A minibinder on the helical face of a TetR family domain

The surface covered by this binder was a largely helical face of a Mesorhizobium protein containing a TetR transcriptional regulator C-terminal domain of the Proteobacteria type. A tryptophan and several aliphatic side chains made up its nonpolar middle, with charged and polar residues around the edges.

Target sequence: MSTVKKSARILETKNGEDANAFWRSTAKRILVQLFESGIAPGLAEQEVGTLLHAVLGDIAARSAATRATNDC

Starting sequence of the 91-residue minibinder: MSERERKLRFMKELLESFKELLEAAGMLIDIRARENGFSEEDVRELRRELAKQFLAVFRRLAYRIHGDVSEEEIEEIVRDFEEFIRRWIES

Co-folded model of the target and the binder:
Amino acid sequence: MSTVKKSARILETKNGEDANAFWRSTAKRILVQLFESGIAPGLAEQEVGTLLHAVLGDIAARSAATRATNDC
Amino acid sequence: MSERERKLRFMKELLESFKELLEAAGMLIDIRARENGFSEEDVRELRRELAKQFLAVFRRLAYRIHGDVSEEEIEEIVRDFEEFIRRWIES
């Protein structure tokens, strides 16, 4: 609960640059945790990359679809 | 502390990090929704799609880490994430 509260407060800052920075910082923390777990570093990087691609790729695809609909 | 207890604690800590990342993703989605005119339905569908991938990634990692942690214990943690996800999709 308190961790979620702190995250929400951080992301209440005004601009998307702060949200992007928090996003990247959190992903890096997960990567470090996985390195410490003894998982192969390549696997850790692959899985974190999957998360990053999911967010950025899905947002980009939705944006393109929205623009295409509007143009038609 | 036993290896099992260490791994279980690590999985729970990892779960908390995944929850934080999902919250950050939701706020990025909300910002982009305002910028690009996504409907509420678009946002919900984006969240649902992302949640599936986050859950799949977490599950794969948990089974990779597991050590002496049983499948039953892993699935209990996965259910906790699924419950969080349900609430997150609606937020």

The binder laid two helices and their connecting loop across this face. Its first helix crossed target W23, I30 and L34, its second ran along target E47, L51, V55 and D58, and the loop rested near target R62. Every structure and binding effect described here was predicted by computation, not measured. Each trial introduced mutations into the parent sequence, meaning the best binder sequence up to that point.

The first trial changed L to I at position 50, and the variant was predicted to bind far more tightly. In the binder's second helix, leucine had touched target A54, V55 and D58, whereas isoleucine settled against V55 alone. Nearby, binder L46 shifted from target R62 to I59. Since the two isomers differ only in branching, the gain probably came from a better fit of shape, although the contacts did not explain its size. I50 entered the parent sequence.

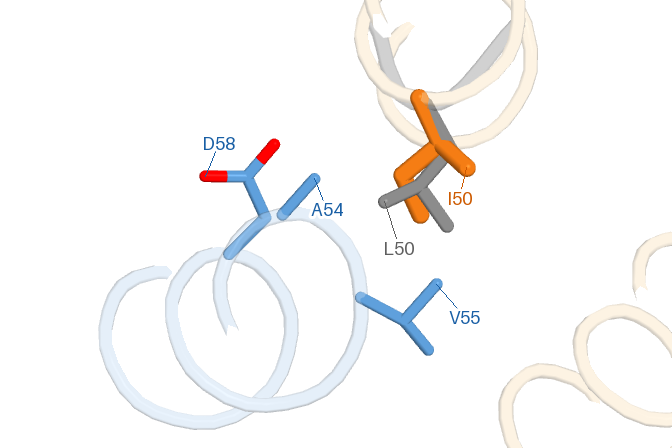
L to I at position 50, with the old side chain in gray, the new one in orange, and target A54, V55 and D58 in blue. Here and below, any dashes link polar atoms that lie close in one sampled model; the description keeps to bonds found in a majority of the models.

The second trial combined F to Y at position 10, E to D at position 13 and E to Y at position 49, and the modelled interaction got weaker. Binder Y10 gained a hydrogen bond to the backbone of target E36, while position 13 still only grazed target Q33. Binder Y49 lay against target D58 but gave up the glutamate's salt bridge to target R62. Binder F18 and L21 also lost some nonpolar contact, so the cost had several possible sources.

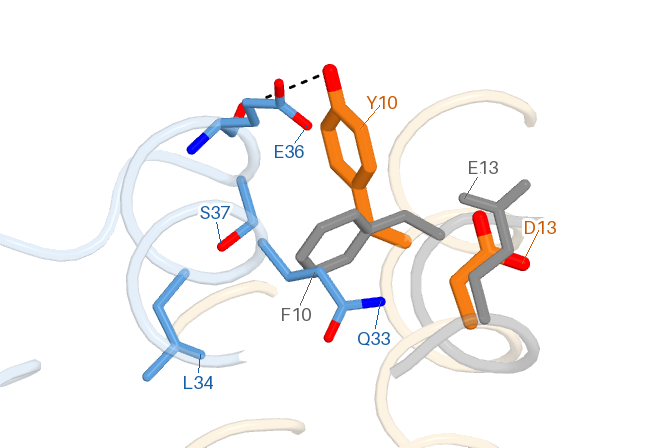
F to Y at position 10 and E to D at position 13, beside target Q33, L34, E36 and S37.

The third trial, A to T at position 25 with E to K at position 49, brought a predicted gain. Threonine kept the alanine's contact with target V55 and formed a hydrogen bond to target W23. Lysine replaced a like-charge approach to target D58 with a salt bridge, though the bridge to target R62 was lost. Either mutation could have helped, and both were carried forward.

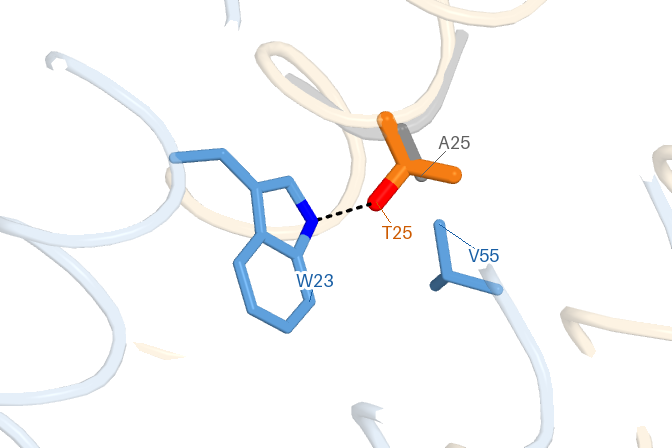
A to T at position 25, beside target W23 and V55.

With L to E at position 14 and Q to N at position 53, the fourth variant was expected to be a weaker binder. Binder L14 had rested on target Q33 and L34, which glutamate hardly reached, and the shorter N53 lost target A54. Putting a charge beside a nonpolar patch was a plausible cause, but it was not tested alone.

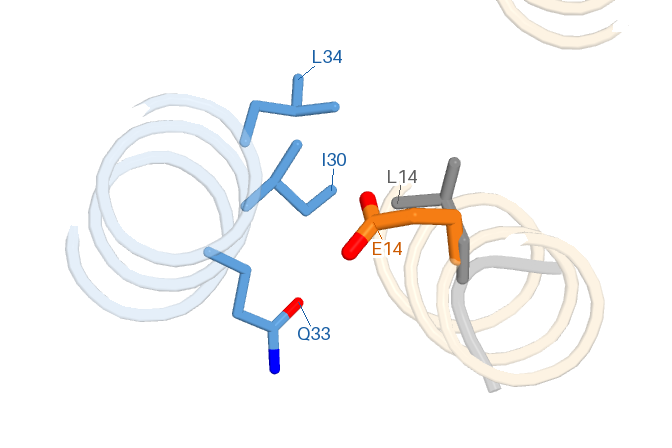
L to E at position 14, near target I30, Q33 and L34.

The fifth trial changed H to P at position 66 and left predicted binding about the same. Histidine had made no lasting contact, while proline touched target G38. This small addition at the margin apparently counted for little, and the parent sequence kept H66.

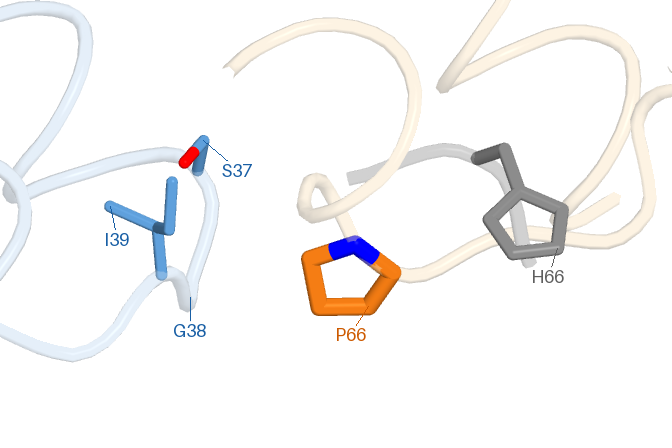
H to P at position 66, with the old binder overlaid on the new pose near target S37, G38 and I39.

In the sixth trial, F to E at position 10 and K to D at position 49 scored level with the parent sequence. Binder E10 left target Q33 and hydrogen-bonded to target S37, while binder D49 lost the salt bridge to target D58. New hydrogen bonds from binder K7 to the target S37 backbone and from binder Q53 to target D58 may have compensated, or the bridge may have been worth little. Neither mutation was kept.

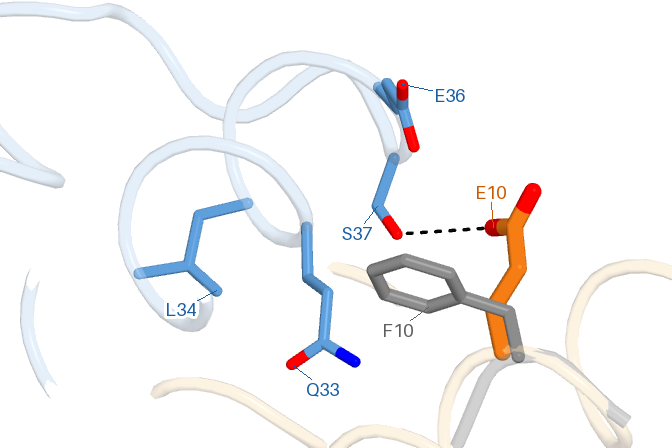
F to E at position 10, beside target Q33, L34, E36 and S37.

The seventh trial paired S to F at position 17 with F to M at position 38 and gave a predicted loss. Binder F17 spread over target R29, I30 and Q33 but could not make the serine's hydrogen bond to Q33. In the loop, methionine held target R62 and T66 and let go of S63. Binder F18 and T25 lost target L51 and V55 respectively, suggesting that the added bulk disturbed neighbouring packing.

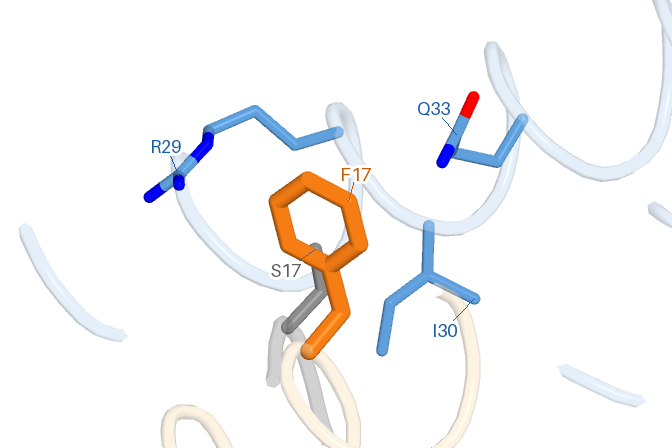
S to F at position 17, against target R29, I30 and Q33.

The eighth trial, E to T at position 45, made no appreciable difference to the modelled interaction. Neither side chain engaged the target consistently, so there was little to gain or lose, and E45 stayed.

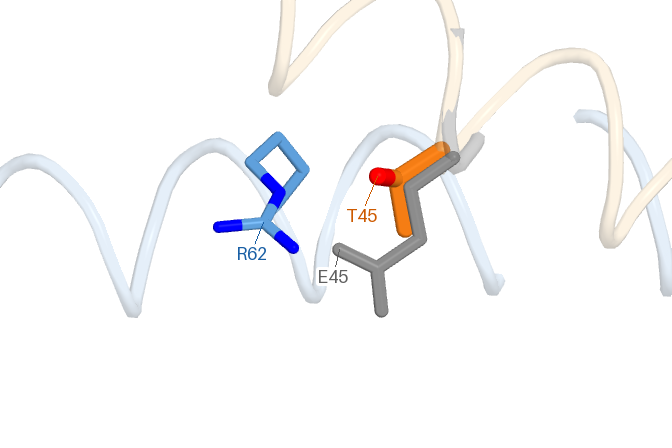
E to T at position 45, shown with target R62.

The ninth trial made three mutations, L to A at position 21, F to S at position 38 and D to E at position 42, and the variant was predicted to bind far more weakly. Leucine had nestled among target W23, T26, A27 and I30, where alanine offered only a backbone hydrogen bond to W23. Serine abandoned the phenylalanine's patch on target R62, S63 and T66, and glutamate failed to keep the aspartate's salt bridge to R62. Two separate regions lost contact at once, which probably explained the size of the drop.

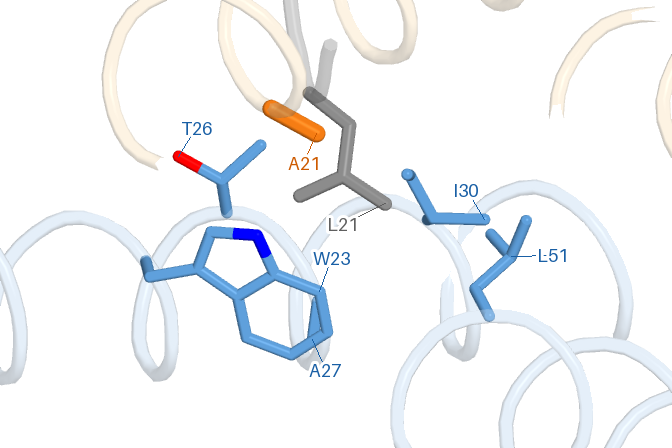
L to A at position 21, among target W23, T26, A27, I30 and L51.

In the tenth trial, S to G at position 17 scored about the same as the parent sequence and was not adopted. Glycine only brushed target T26 and I30, losing the serine's packing on I30 and its hydrogen bond to target Q33. That bond therefore looked dispensable, and its loss was an unlikely explanation for the seventh trial.

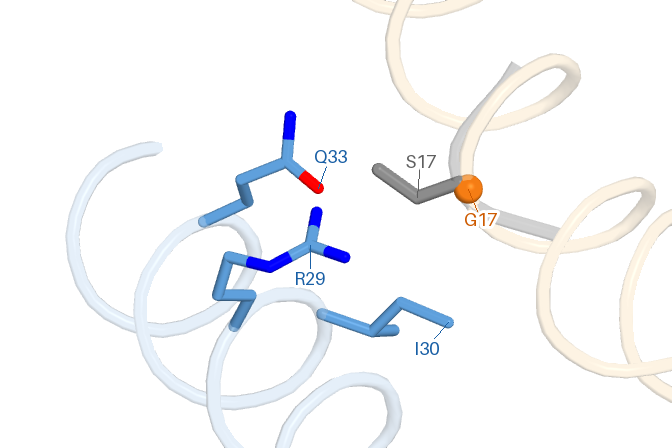
S to G at position 17, near target R29, I30 and Q33.

The eleventh trial joined A to T at position 24, F to Q at position 38 and I to Y at position 50, for a large predicted loss. Threonine touched target F22 and W23 as alanine had, but glutamine made no stable contact in place of the loop's phenylalanine. Tyrosine kept target V55 and D58 and even hydrogen-bonded to D58, yet binder I29, N36 and D42 lost packing on target I59, S63 and R62. Crowding by the tyrosine, release of the loop, or both may have loosened that end.

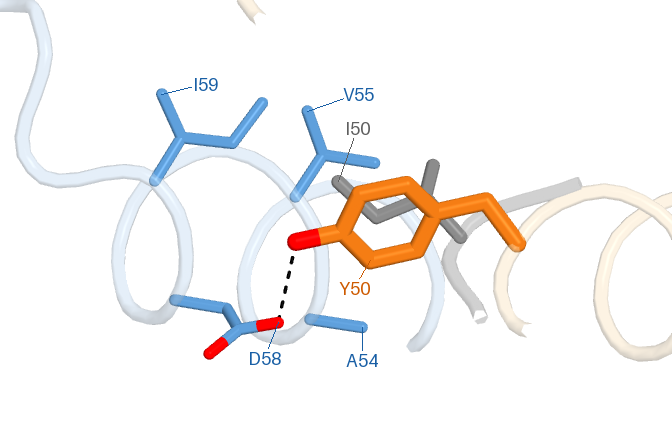
I to Y at position 50, beside target A54, V55, D58 and I59.

The twelfth trial changed F to Q at position 10, R to A at position 32 and Q to T at position 53, and the modelled interaction got stronger. Binder Q10 stayed on target S37 and hydrogen-bonded to the target E36 backbone, while binder T53 preserved the contact with target A54. Alanine largely withdrew from target I59 but removed a positive charge near the target's R62 and R67, possibly easing repulsion. Binder K7 and N36 gained hydrogen bonds to the target S37 backbone and target S63. The credit could not be divided, and all three mutations entered the parent sequence.

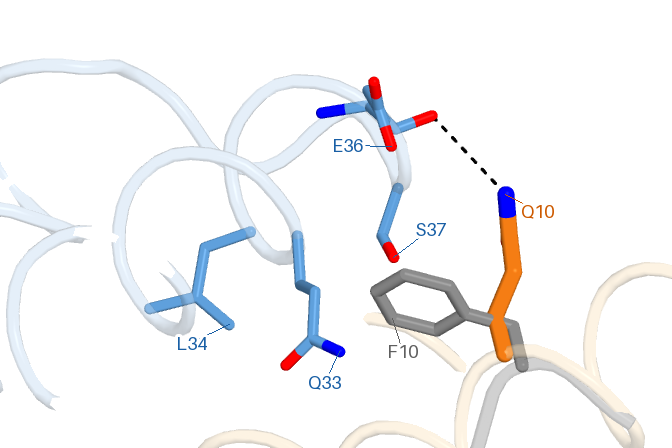
F to Q at position 10, beside target Q33, L34, E36 and S37.

The thirteenth variant, with L to Q at position 14, L to Y at position 21 and V to S at position 57, was expected to be a much weaker binder. Tyrosine kept the leucine's contacts and reached on to target L51 and L52. Binder Q14 traded target L34 for a hydrogen bond to S37, from which binder K7 and Q10 disengaged. Binder S57 hydrogen-bonded to target E47 but lost T50. The new contacts apparently did not repay the lost nonpolar packing, and the tyrosine may have been too large.

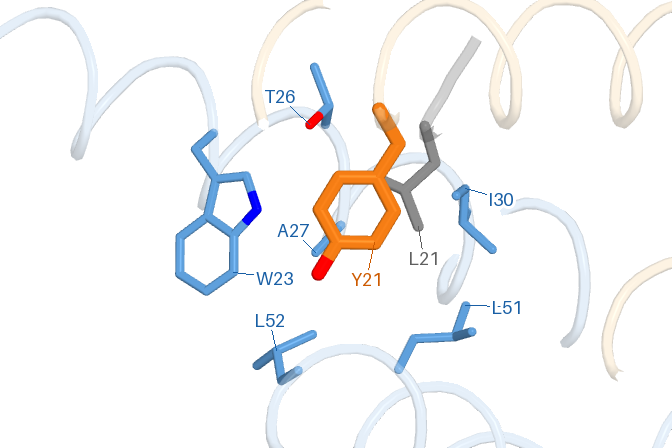
L to Y at position 21, among target W23, T26, A27, I30, L51 and L52.

In the fourteenth trial, R to H at position 60 and R to A at position 64 left predicted binding essentially unchanged. A hydrogen bond from histidine replaced the salt bridge to target E47, and alanine scarcely reached target I39 and L43, where arginine had lain. Neither arginine seemed essential, though the parent sequence retained both.

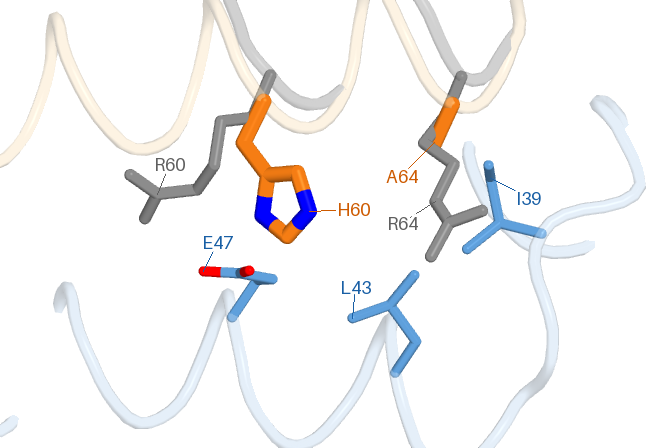
R to A at position 64 and R to H at position 60, near target I39, L43 and E47.

The fifteenth trial combined E to W at position 20, I to Y at position 31 and R to I at position 60, with neither a predicted gain nor a loss. Tryptophan exchanged a salt bridge to target R29 for contact with target F22, and tyrosine firmed up a glancing contact with target G16. Binder I60 gave up the bridge to target E47. These effects may have cancelled or each been small, and no mutation was kept.

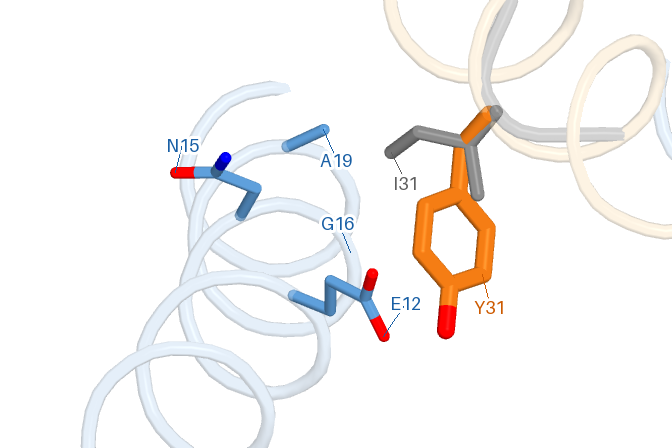
I to Y at position 31, near target E12, N15, G16 and A19.

The sixteenth trial, F to L at position 38 with I to A at position 65, scored on a par with the parent sequence, which stood. Leucine lost target S63 but still covered R62 and T66, suggesting that the loop did not need an aromatic ring. Alanine kept target I39 and released S37 without evident cost.

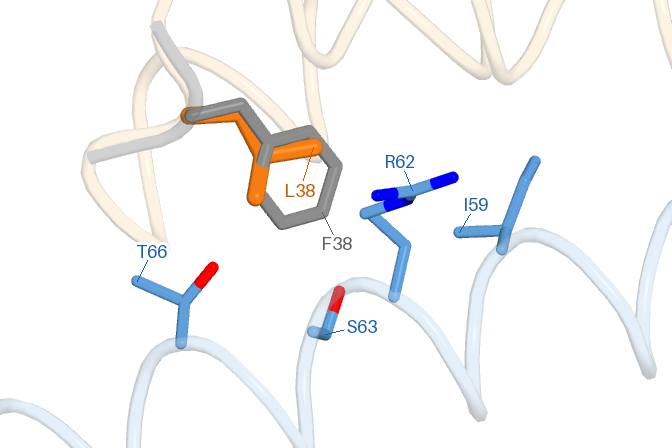
F to L at position 38, beside target I59, R62, S63 and T66.

With L to R at position 21 and N to T at position 36, the seventeenth variant scored below the parent sequence. Arginine kept the leucine's neighbours and added hydrogen bonds to target T26 and the W23 backbone. Threonine touched target S63 and T66 but lacked the asparagine's hydrogen bond to S63. That loss may have mattered, as may the cost of taking a charged group out of water into a mostly nonpolar site.

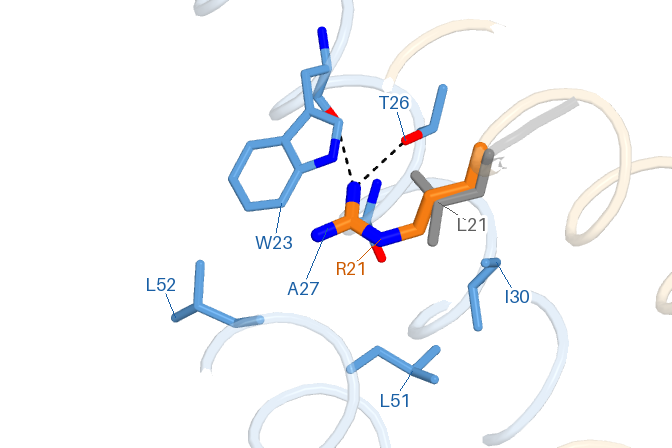
L to R at position 21, among target W23, T26, A27, I30, L51 and L52.

The eighteenth trial paired F to L at position 38 with F to V at position 54, and the modelled interaction held steady. Leucine again covered target R62 and T66. Valine kept target L51 but lost V55, while binder L21 gained contact with target L51, perhaps in compensation. The parent sequence was retained.

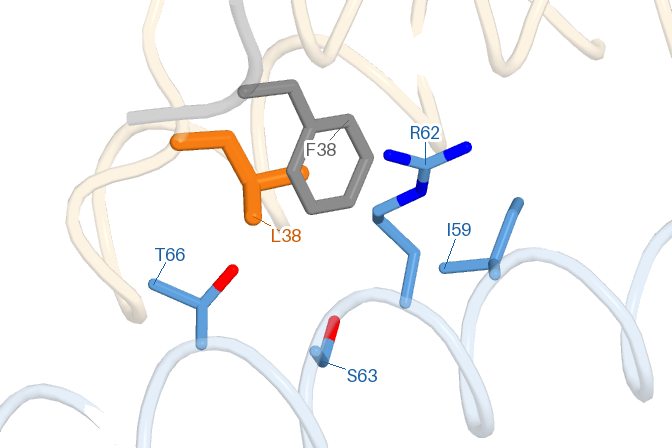
F to L at position 38 in this variant, shown with target I59, R62, S63 and T66.

The best design overall came from the twelfth trial and was predicted to bind far more tightly than the start, from which it differed by Q10, T25, A32, K49, I50 and T53.

Final binder sequence: MSERERKLRQMKELLESFKELLEATGMLIDIAARENGFSEEDVRELRRKIAKTFLAVFRRLAYRIHGDVSEEEIEEIVRDFEEFIRRWIES

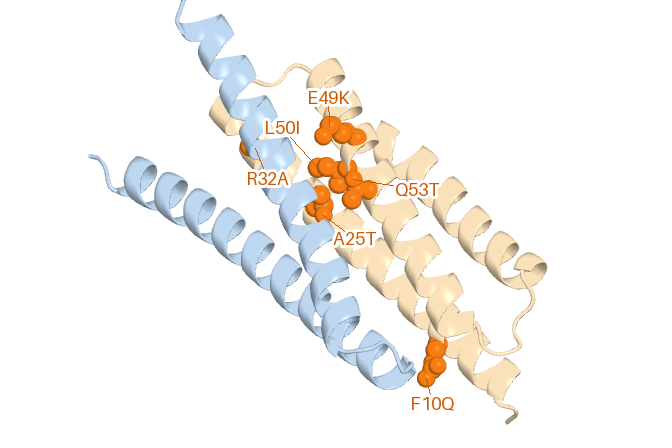
The whole final complex, with the target in pale blue, the binder in pale orange and the side chains that differ from the start as orange spheres.

For this target, the predictions favored medium-sized aliphatic side chains over the nonpolar middle. The clearest case was isoleucine at binder position 50 against target V55, the only predicted gain traced to a single mutation. Leucine appeared to suit position 21, between target W23 and I30, and position 14, on target L34. Every variant that replaced either leucine scored below its parent sequence, although all carried other mutations. At loop position 38, phenylalanine or leucine served over target R62 and T66, while serine, glutamine and methionine appeared only in combinations with predicted losses.

Around that core, the predictions favored a group of small or polar binder residues whose individual shares remained uncertain: T25 bonding to target W23, Q10 to the target E36 backbone, K49 opposite target D58, T53 on target A54, and alanine in place of arginine at position 32. Binder positions 45, 60, 64, 65 and 66 tolerated the substitutions tried, as did 20, 31 and 54. The patterns to avoid, judging from combined mutations, were bulky rings at positions 17, 21 and 50, charged or polar replacements for the core leucines, and shortening L21 while stripping the loop of its nonpolar contact. Extra hydrogen bonds did not rescue the predicted binding of such variants.